Engineer: The target is a globin-sensor domain-containing protein from Bacillaceae.

Target sequence: MSNTLEQEKIGELVDRFYSKLIKDSYYSAMFAERGVDIELLKSRQRSFISRLVTDDSPADDEKNVKQVNERHPFQTTPERAGIWMRTMEETINEMEIEDSIKLNLVEKIRKLMNHLINK

Starting minibinder: PSPEERIEEIFEELLEDGPPDPDAVEDALEELRRIIANEGDPEEREELEELYDDSLDIIFFLLVISGASAEAFRVVQRQ

Folding the sequences together gives this model.
Amino acid sequence: MSNTLEQEKIGELVDRFYSKLIKDSYYSAMFAERGVDIELLKSRQRSFISRLVTDDSPADDEKNVKQVNERHPFQTTPERAGIWMRTMEETINEMEIEDSIKLNLVEKIRKLMNHLINK
Amino acid sequence: PSPEERIEEIFEELLEDGPPDPDAVEDALEELRRIIANEGDPEEREELEELYDDSLDIIFFLLVISGASAEAFRVVQRQ
């Protein structure tokens, strides 16, 4: 409870993140070409991040976040995923929030990203 | 299997290879809705509805990082 990120800060994080992400030529073009409703996407990302920073579900966190044992690494979209992850890390690090919250959030997101890429 | 276990299986199947196929996304969401509609316990149904919302959030995220088709985005955005 006391270590959870406030909803106002989650909204700021998402707004700043997507403001940066749409400056990237790949993501900007993809959002336009695929008809992505960016405001809906941001709304969903606020909800997603809110649940991610709620650390009262250790089993769910461990289930969703694992270091990947790879028999054969799949290098699907490494540039896209890299742009996304670096942009998110930069945004989190710029936020005026406690360093422990920054580190925890970056680690949770990175583990999820690694799981998705290496599946 | 429990409704929660079936939901997890649906996600595992959806995530197997590359960007999710639009029809597969729609079929998964329809099955999730059927599971919720068939749950008679109001408290459990509420928990399943929260899981459904979380599922949409995760699917949307996956479509973005995988570069999914416009049709796949339309399926998720309609929900």
């Amino acid at each position: 409870m006391s270590n959870t990120l406030e909803q106002e800060k989650i909204g700021e994080l998402v707004d700043r993140f997507y403001s940066k992400l749409i400056k990237d030529s790949y993501y900007s073009a993809m959002f336009a070409e695929r008809g992505v409703d960016i405001e809906l996407l941001k709304s969903r990302q606020r909800s997603f991040i809110s649940r991610l920073v709620t650390d009262d579900s250790p089993a769910d966190d461990e289930k969703n976040v694992k270091q990947v044992n790879e028999r054969h690494p799949f290098q699907t979209t490494p540039e896209r995923a890299g742009i996304w992850m670096r942009t998110m890390e930069e945004t989190i690090n710029e936020m005026e929030i406690e360093d422990s919250i920054k580190l925890n959030l970056v680690e949770k997101i990175r583990k999820l990203m690694n799981h998705l890429i290496n599946k | 299997p429990s409704p929660e276990e079936r939901i997890e299986e649906i996600f595992e199947e959806l995530l197997e290879d590359g960007p999710p196929d639009p029809d597969a996304v729609e079929d998964a969401l329809e099955e999730l809705r059927r599971i919720i509609a068939n749950e008679g316990d109001p408290e459990e149904r509420e928990e399943l509805e929260e899981l459904y919302d979380d599922s949409l959030d995760i699917i949307f995220f996956l479509l973005v990082i995988s570069g999914a088709s416009a049709e796949a985005f339309r399926v998720v955005q309609r929900q």

Analyst: All structures and changes in binding discussed here are computed, not measured.

Engineer: What does L62K do? The binder's leucine, on helix 3, rests against target L116.

Analyst: This mutant is predicted to bind more tightly and becomes the working design. The lysine only grazes L116, and binder D57 stops packing against target R44, so the contacts don't explain the gain.

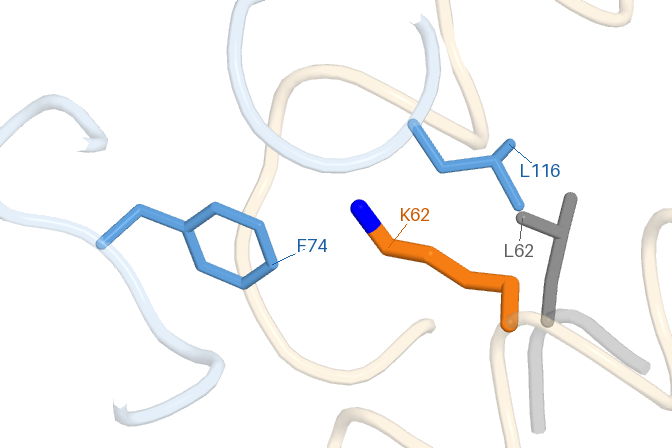
L62K near target F74 and L116, with the old side chain gray, the new one orange and target residues blue. The close-ups each come from a single predicted structure, whose polar contacts are dashed; a bond that most other predictions lack is treated as absent in the text.

Engineer: And D53E/L56D/F61V, all on helix 3? D53 skims target R44 and R51, L56 leans on R44, and F61 nestles among target W84, L112, M113 and L116.

Analyst: It comes out far behind in the prediction, with no reliable placement on the target. Valine may underfill that hydrophobic patch, though the other swaps could share the blame.

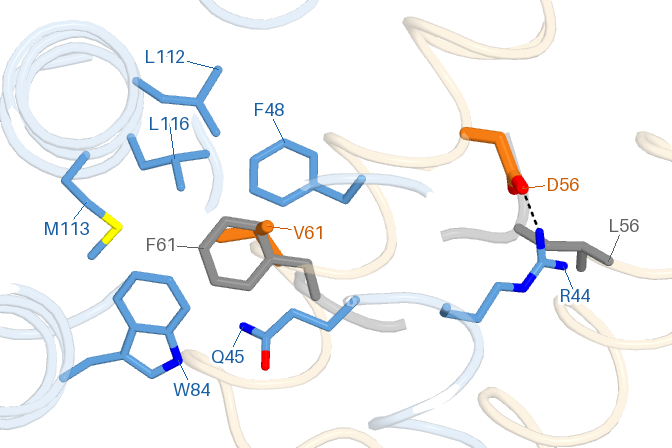
F61V and L56D, with target residues including R44, W84 and L116.

Engineer: On binder helix 4, F73 lies against target M30, R34 and V36. What about F73W?

Analyst: Predicted binding is essentially unchanged, so F73 stays. Tryptophan keeps R34 and V36 and trades M30 for target L41, while binder residues 64 to 66 lose contacts with target F31, W84 and R80. Gains and losses may cancel.

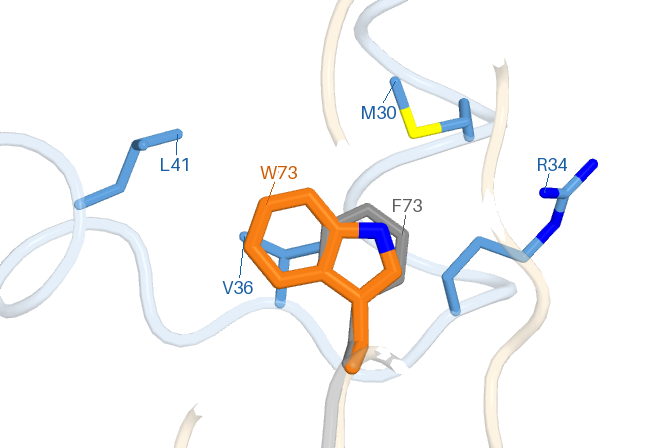
F73W among target M30, R34, V36 and L41.

Engineer: How does D17G/F61Y/G67A fare? In the binder's loops, D17 has no lasting target contact and G67 makes a backbone hydrogen bond to target R34. F61 occupies the patch around target W84.

Analyst: It is predicted to bind far more weakly, and no convincing complex forms. Burying tyrosine's hydroxyl could be costly, or the loop may need glycine's flexibility.

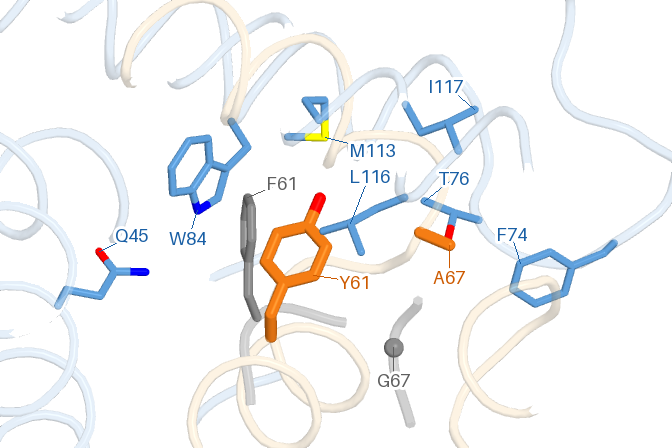
F61Y and G67A laid onto the earlier design's pose, with target residues including T76, W84 and M113.

Engineer: What about F61E alone, replacing that same ring beside target W84?

Analyst: That comes out far behind in the prediction, without a dependable binding position. Here the swap is isolated, and the likely cause is placing a charge where a hydrophobic ring sat.

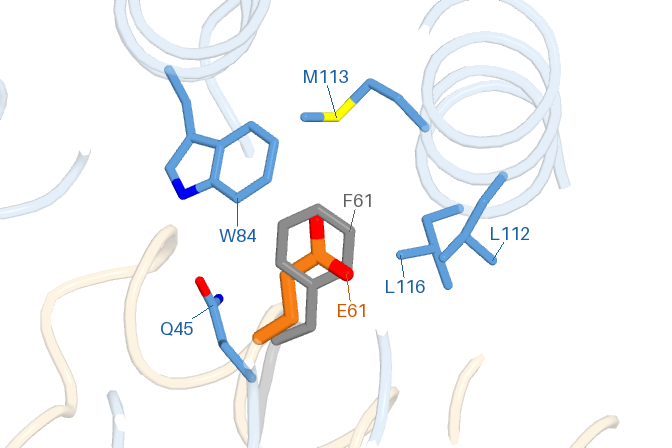
F61E overlaid on the earlier pose, near target W84, L112, M113 and L116.

Engineer: Take G18R/L56F/A70V. Loop residue G18 brushes target F74, L56 meets target R44, and A70, on helix 4, touches target R34.

Analyst: The mutant is predicted to bind much more weakly, and its placement is uncertain. Every swap adds bulk, so crowding is plausible, but none can be singled out.

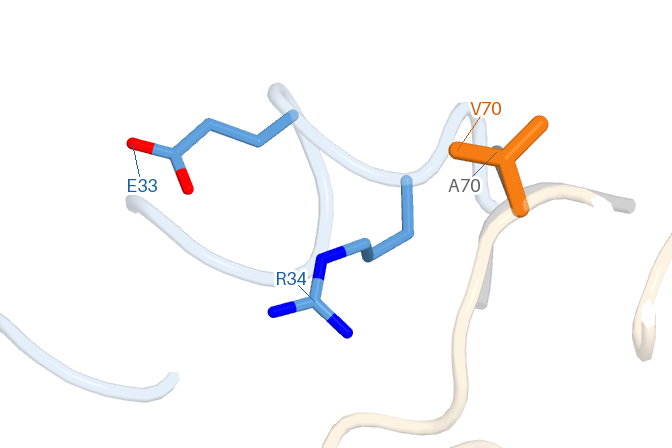
A70V superimposed on the earlier pose, beside target E33 and R34.

Engineer: And D54S/V64Y/A68Q? On helix 3, D54 forms a salt bridge with target R51, and V64 sits against target Y27, F31 and L41. Loop residue A68 has a backbone hydrogen bond to target R34.

Analyst: In the prediction it comes out far behind, with no trustworthy pose. Serine cannot keep the salt bridge, and tyrosine may not fit valine's space.

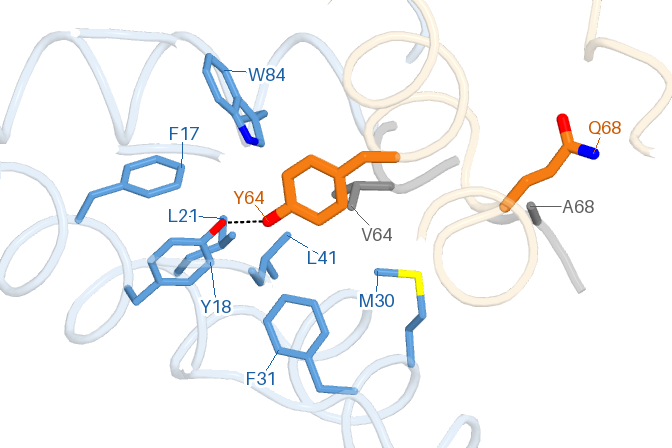
V64Y and A68Q, with target residues including M30, F31 and L41.

Engineer: What happens with D54S/D57R/F61L? D54 pairs with target R51, nearby D57 bridges to target R44 and R51 while touching F48, and F61 covers the target's W84 patch.

Analyst: It is predicted to bind far more weakly, with no clear docking. Arginine at 57 would plausibly repel the target's arginines, so leucine at 61 can't be judged separately.

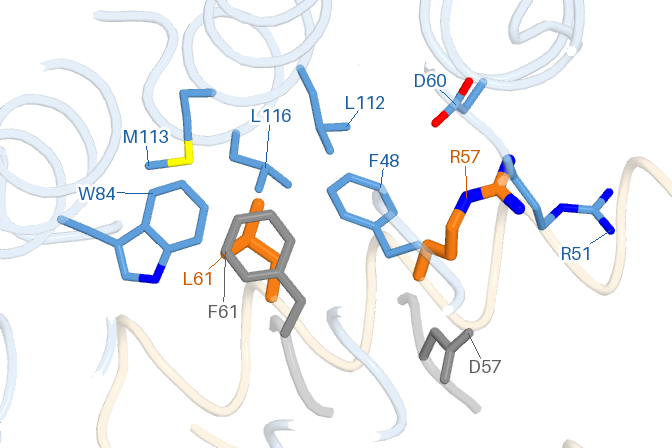
F61L and D57R, with target residues including F48, R51 and W84.

Engineer: How about G18E/F61I/S66T? G18 skims target F74, F61 sits in the same patch, and S66, ending helix 3, makes a backbone hydrogen bond to target R80.

Analyst: It comes out ahead in the prediction, and all three swaps join K62 in the working design. E18 touches and hydrogen-bonds to target T77, I61 keeps target W84 and L116, and T66 retains the R80 bond. Binder V64 loses target L41. The new hydrogen bond may help while isoleucine preserves enough hydrophobic contact, but the credit can't be divided.

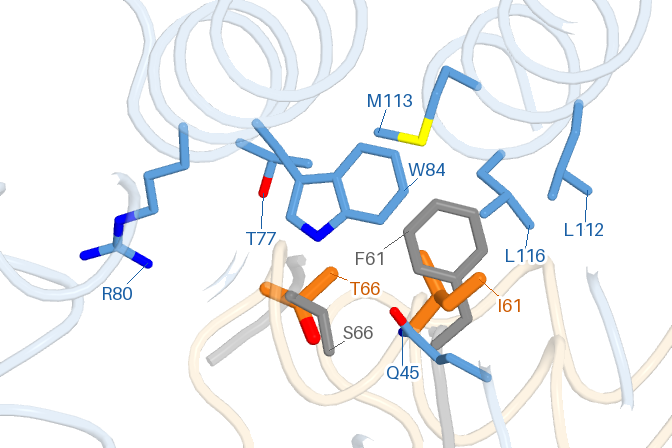
F61I and S66T, with target residues including T77, R80, W84 and L116.

Engineer: And F60D/K62Y/A70Q? F60, on helix 3, lies against target L40, L41 and R44. K62 now touches target L116 and hydrogen-bonds to its backbone, and A70 meets target R34.

Analyst: This one is predicted to bind more tightly and becomes the working design. D60 keeps L41 and forms a salt bridge with R44, Y62 rests on L116, and Q70 on R34. Binder L15, D54 and D57 gain contact with target K119, F48 and Q45, respectively. However, D57 loses its salt bridges, and binder E12 its hydrogen bond to target H115. An acid facing R44 seems suitable, though that swap isn't isolated.

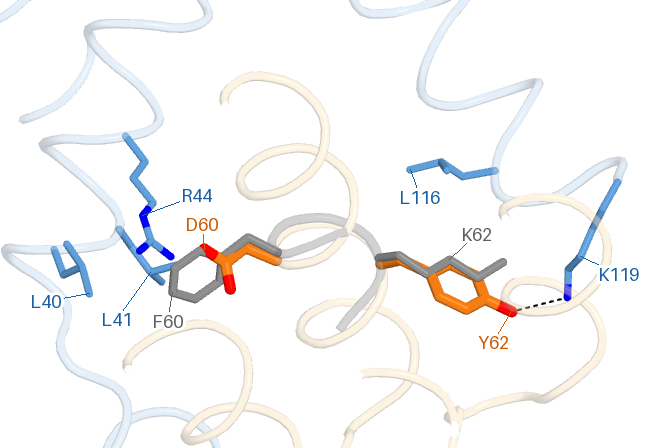
F60D and K62Y, with target L40, L41, R44, L116 and K119.

Engineer: What does L51E/D54F/Y62K do along helix 3? L51 has no persistent target contact, D54 touches target F48 and pairs with R51, and Y62 leans on target L116.

Analyst: It comes out behind in the prediction. E51 only grazes R51, F54 contacts target F48, R51 and L52, and K62 hydrogen-bonds to the backbone of L116. Other contacts rearrange too. The added packing may not repay the lost salt bridge.

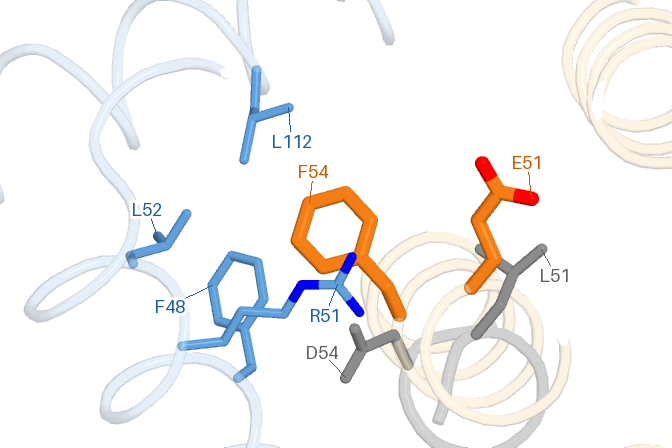
D54F and L51E, with target F48, R51, L52 and L112.

Engineer: Binder V64 now sits against target Y27, M30 and F31, with a backbone hydrogen bond to Y26. What about V64I?

Analyst: It is predicted to bind far more weakly. The binder shifts, and I64 meets target R44, Q45 and F48 instead. The original niche seems too snug for even one more carbon.

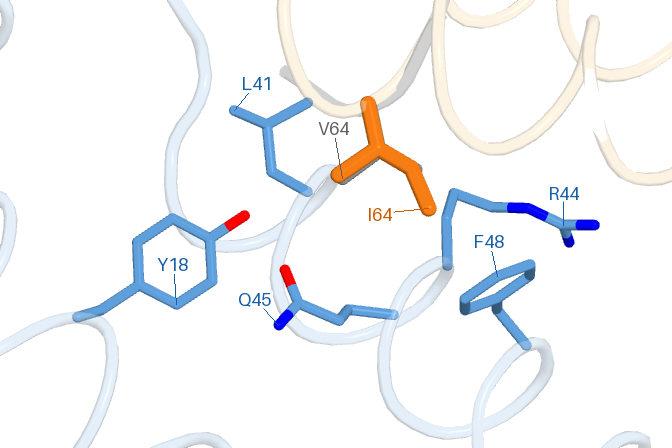
V64I with the old binder laid onto the new pose, near target R44, Q45 and F48.

Engineer: And L15K/F73L/V76Y? L15, on helix 1, touches target L116 and K119. On helix 4, F73 covers target M30, R34 and V36, and V76 has a backbone hydrogen bond to target R44.

Analyst: The mutant comes out far behind in the prediction and docks differently. K15 lands on target P73, while L73 and Y76 make no consistent contact. Repulsion between K15 and target K119, or loss of the F73 ring, could be responsible.

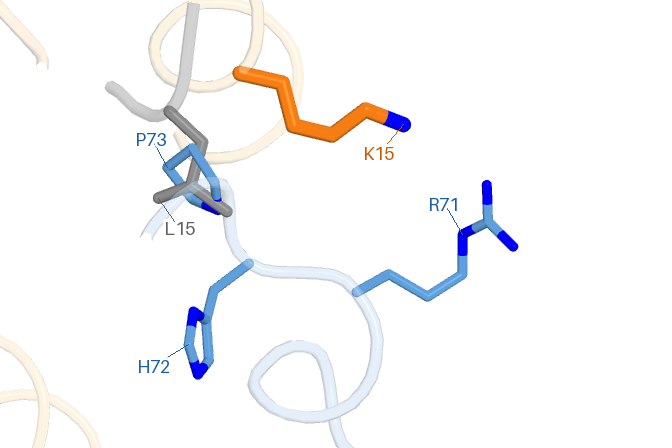
L15K with the old binder overlaid on the new pose, beside target R71, H72 and P73.

Engineer: How does E50Q/Y62E/T66Y fare? On helix 3, E50 brushes target R51, Y62 rests on target L116, and T66 has the backbone bond to target R80.

Analyst: It is predicted to bind much more weakly, and no credible arrangement emerges. Glutamate may suit the hydrophobic L116 poorly, and tyrosine may crowd the helix end.

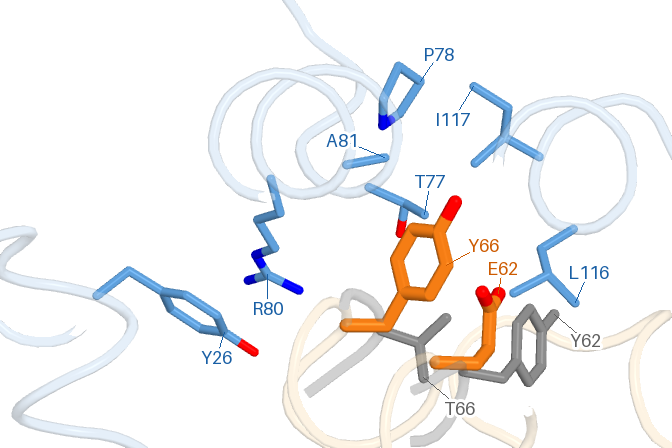
T66Y and Y62E laid onto the earlier pose, with target residues including T77, R80 and L116.

Engineer: Consider D54S/I61E/I65V. D54 pairs with target R51, and I61 contacts target W84 and L116. I65, a turn further along, touches target T77, A81 and W84, with a backbone bond to R80.

Analyst: It comes out far behind in the prediction, in a shifted pose. S54 loses steady contact, E61 hydrogen-bonds to target Q45 and W84, and V65 meets target A81, W84 and M113. The new polar bonds probably can't offset losing D54's salt bridge and the hydrophobic side chain at 61.

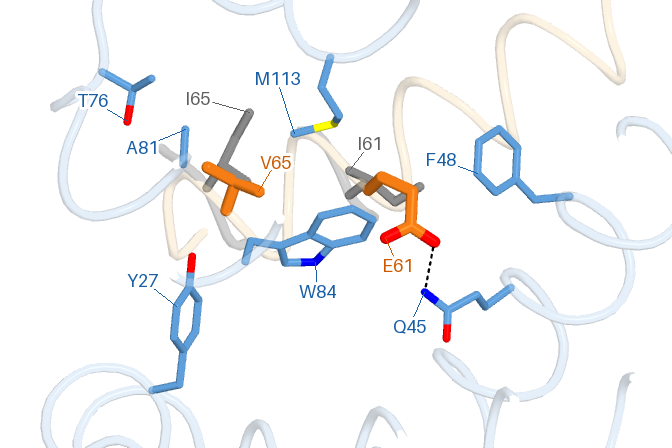
I65V and I61E, with target residues including Q45, A81, W84 and M113.

Engineer: And I58L/T66D/Q70E? I58, on helix 3, lies against target F48 and L112, T66 bonds to target R80, and Q70 touches target R34.

Analyst: It is predicted to bind far more weakly, with no reliable pose. Acids near arginines look reasonable and leucine is a conservative swap, so the contacts offer no clear explanation.

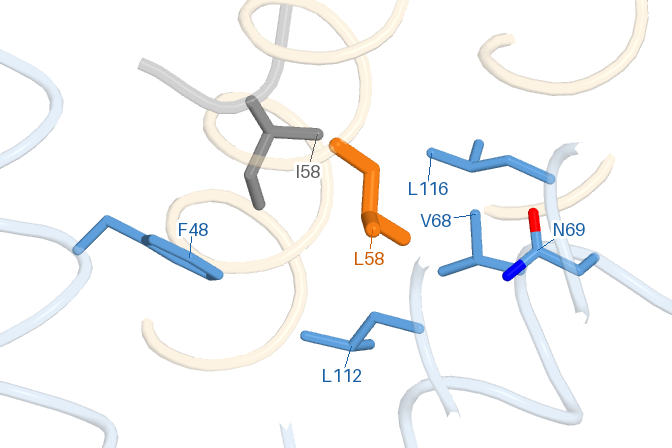
I58L, with target residues including F48, L112 and L116.

Engineer: Which design is best overall?

Analyst: The working design carrying G18E/F60D/F61I/L62Y/S66T/A70Q. It is predicted to bind far more tightly than the start, with a confidently modelled interface.

Final sequence: PSPEERIEEIFEELLEDEPPDPDAVEDALEELRRIIANEGDPEEREELEELYDDSLDIIDIYLVITGASQEAFRVVQRQ

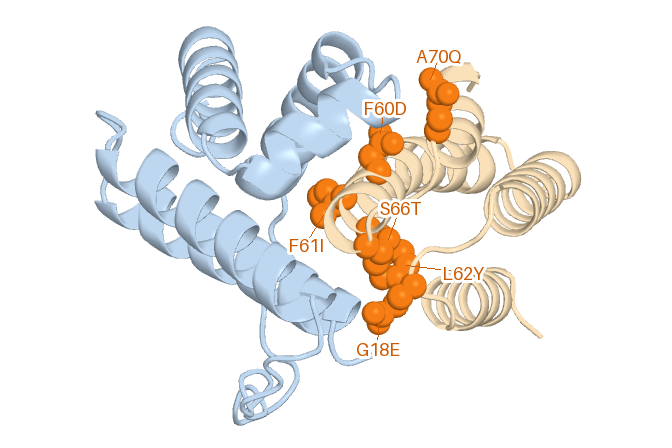
The final complex, with the target pale blue, the binder pale orange and side chains that differ from the start as orange spheres.

Engineer: So what does this target want from a binder?

Analyst: The predictions favor a hydrophobic face on helix 3: I58 against target F48 and L112, I61 and I65 around target W84, and a compact V64 against target Y27, M30 and F31. Acids border that face, with binder D54, D60 and E18 pairing with target R51, R44 and K119, respectively. Binder L15 and Y62 cover target L116, and an aromatic ring at binder 73 rests on target R34 and V36. The binder's turn at 66 to 68 supplies backbone hydrogen bonds to target R80 and R34.

The clearest things to avoid are an acid at binder 61 and extra bulk at 64. Mutants that remove D54, put arginine at 57 or replace G67 also fall behind in the predictions, but those warnings are less certain because each swap comes with others.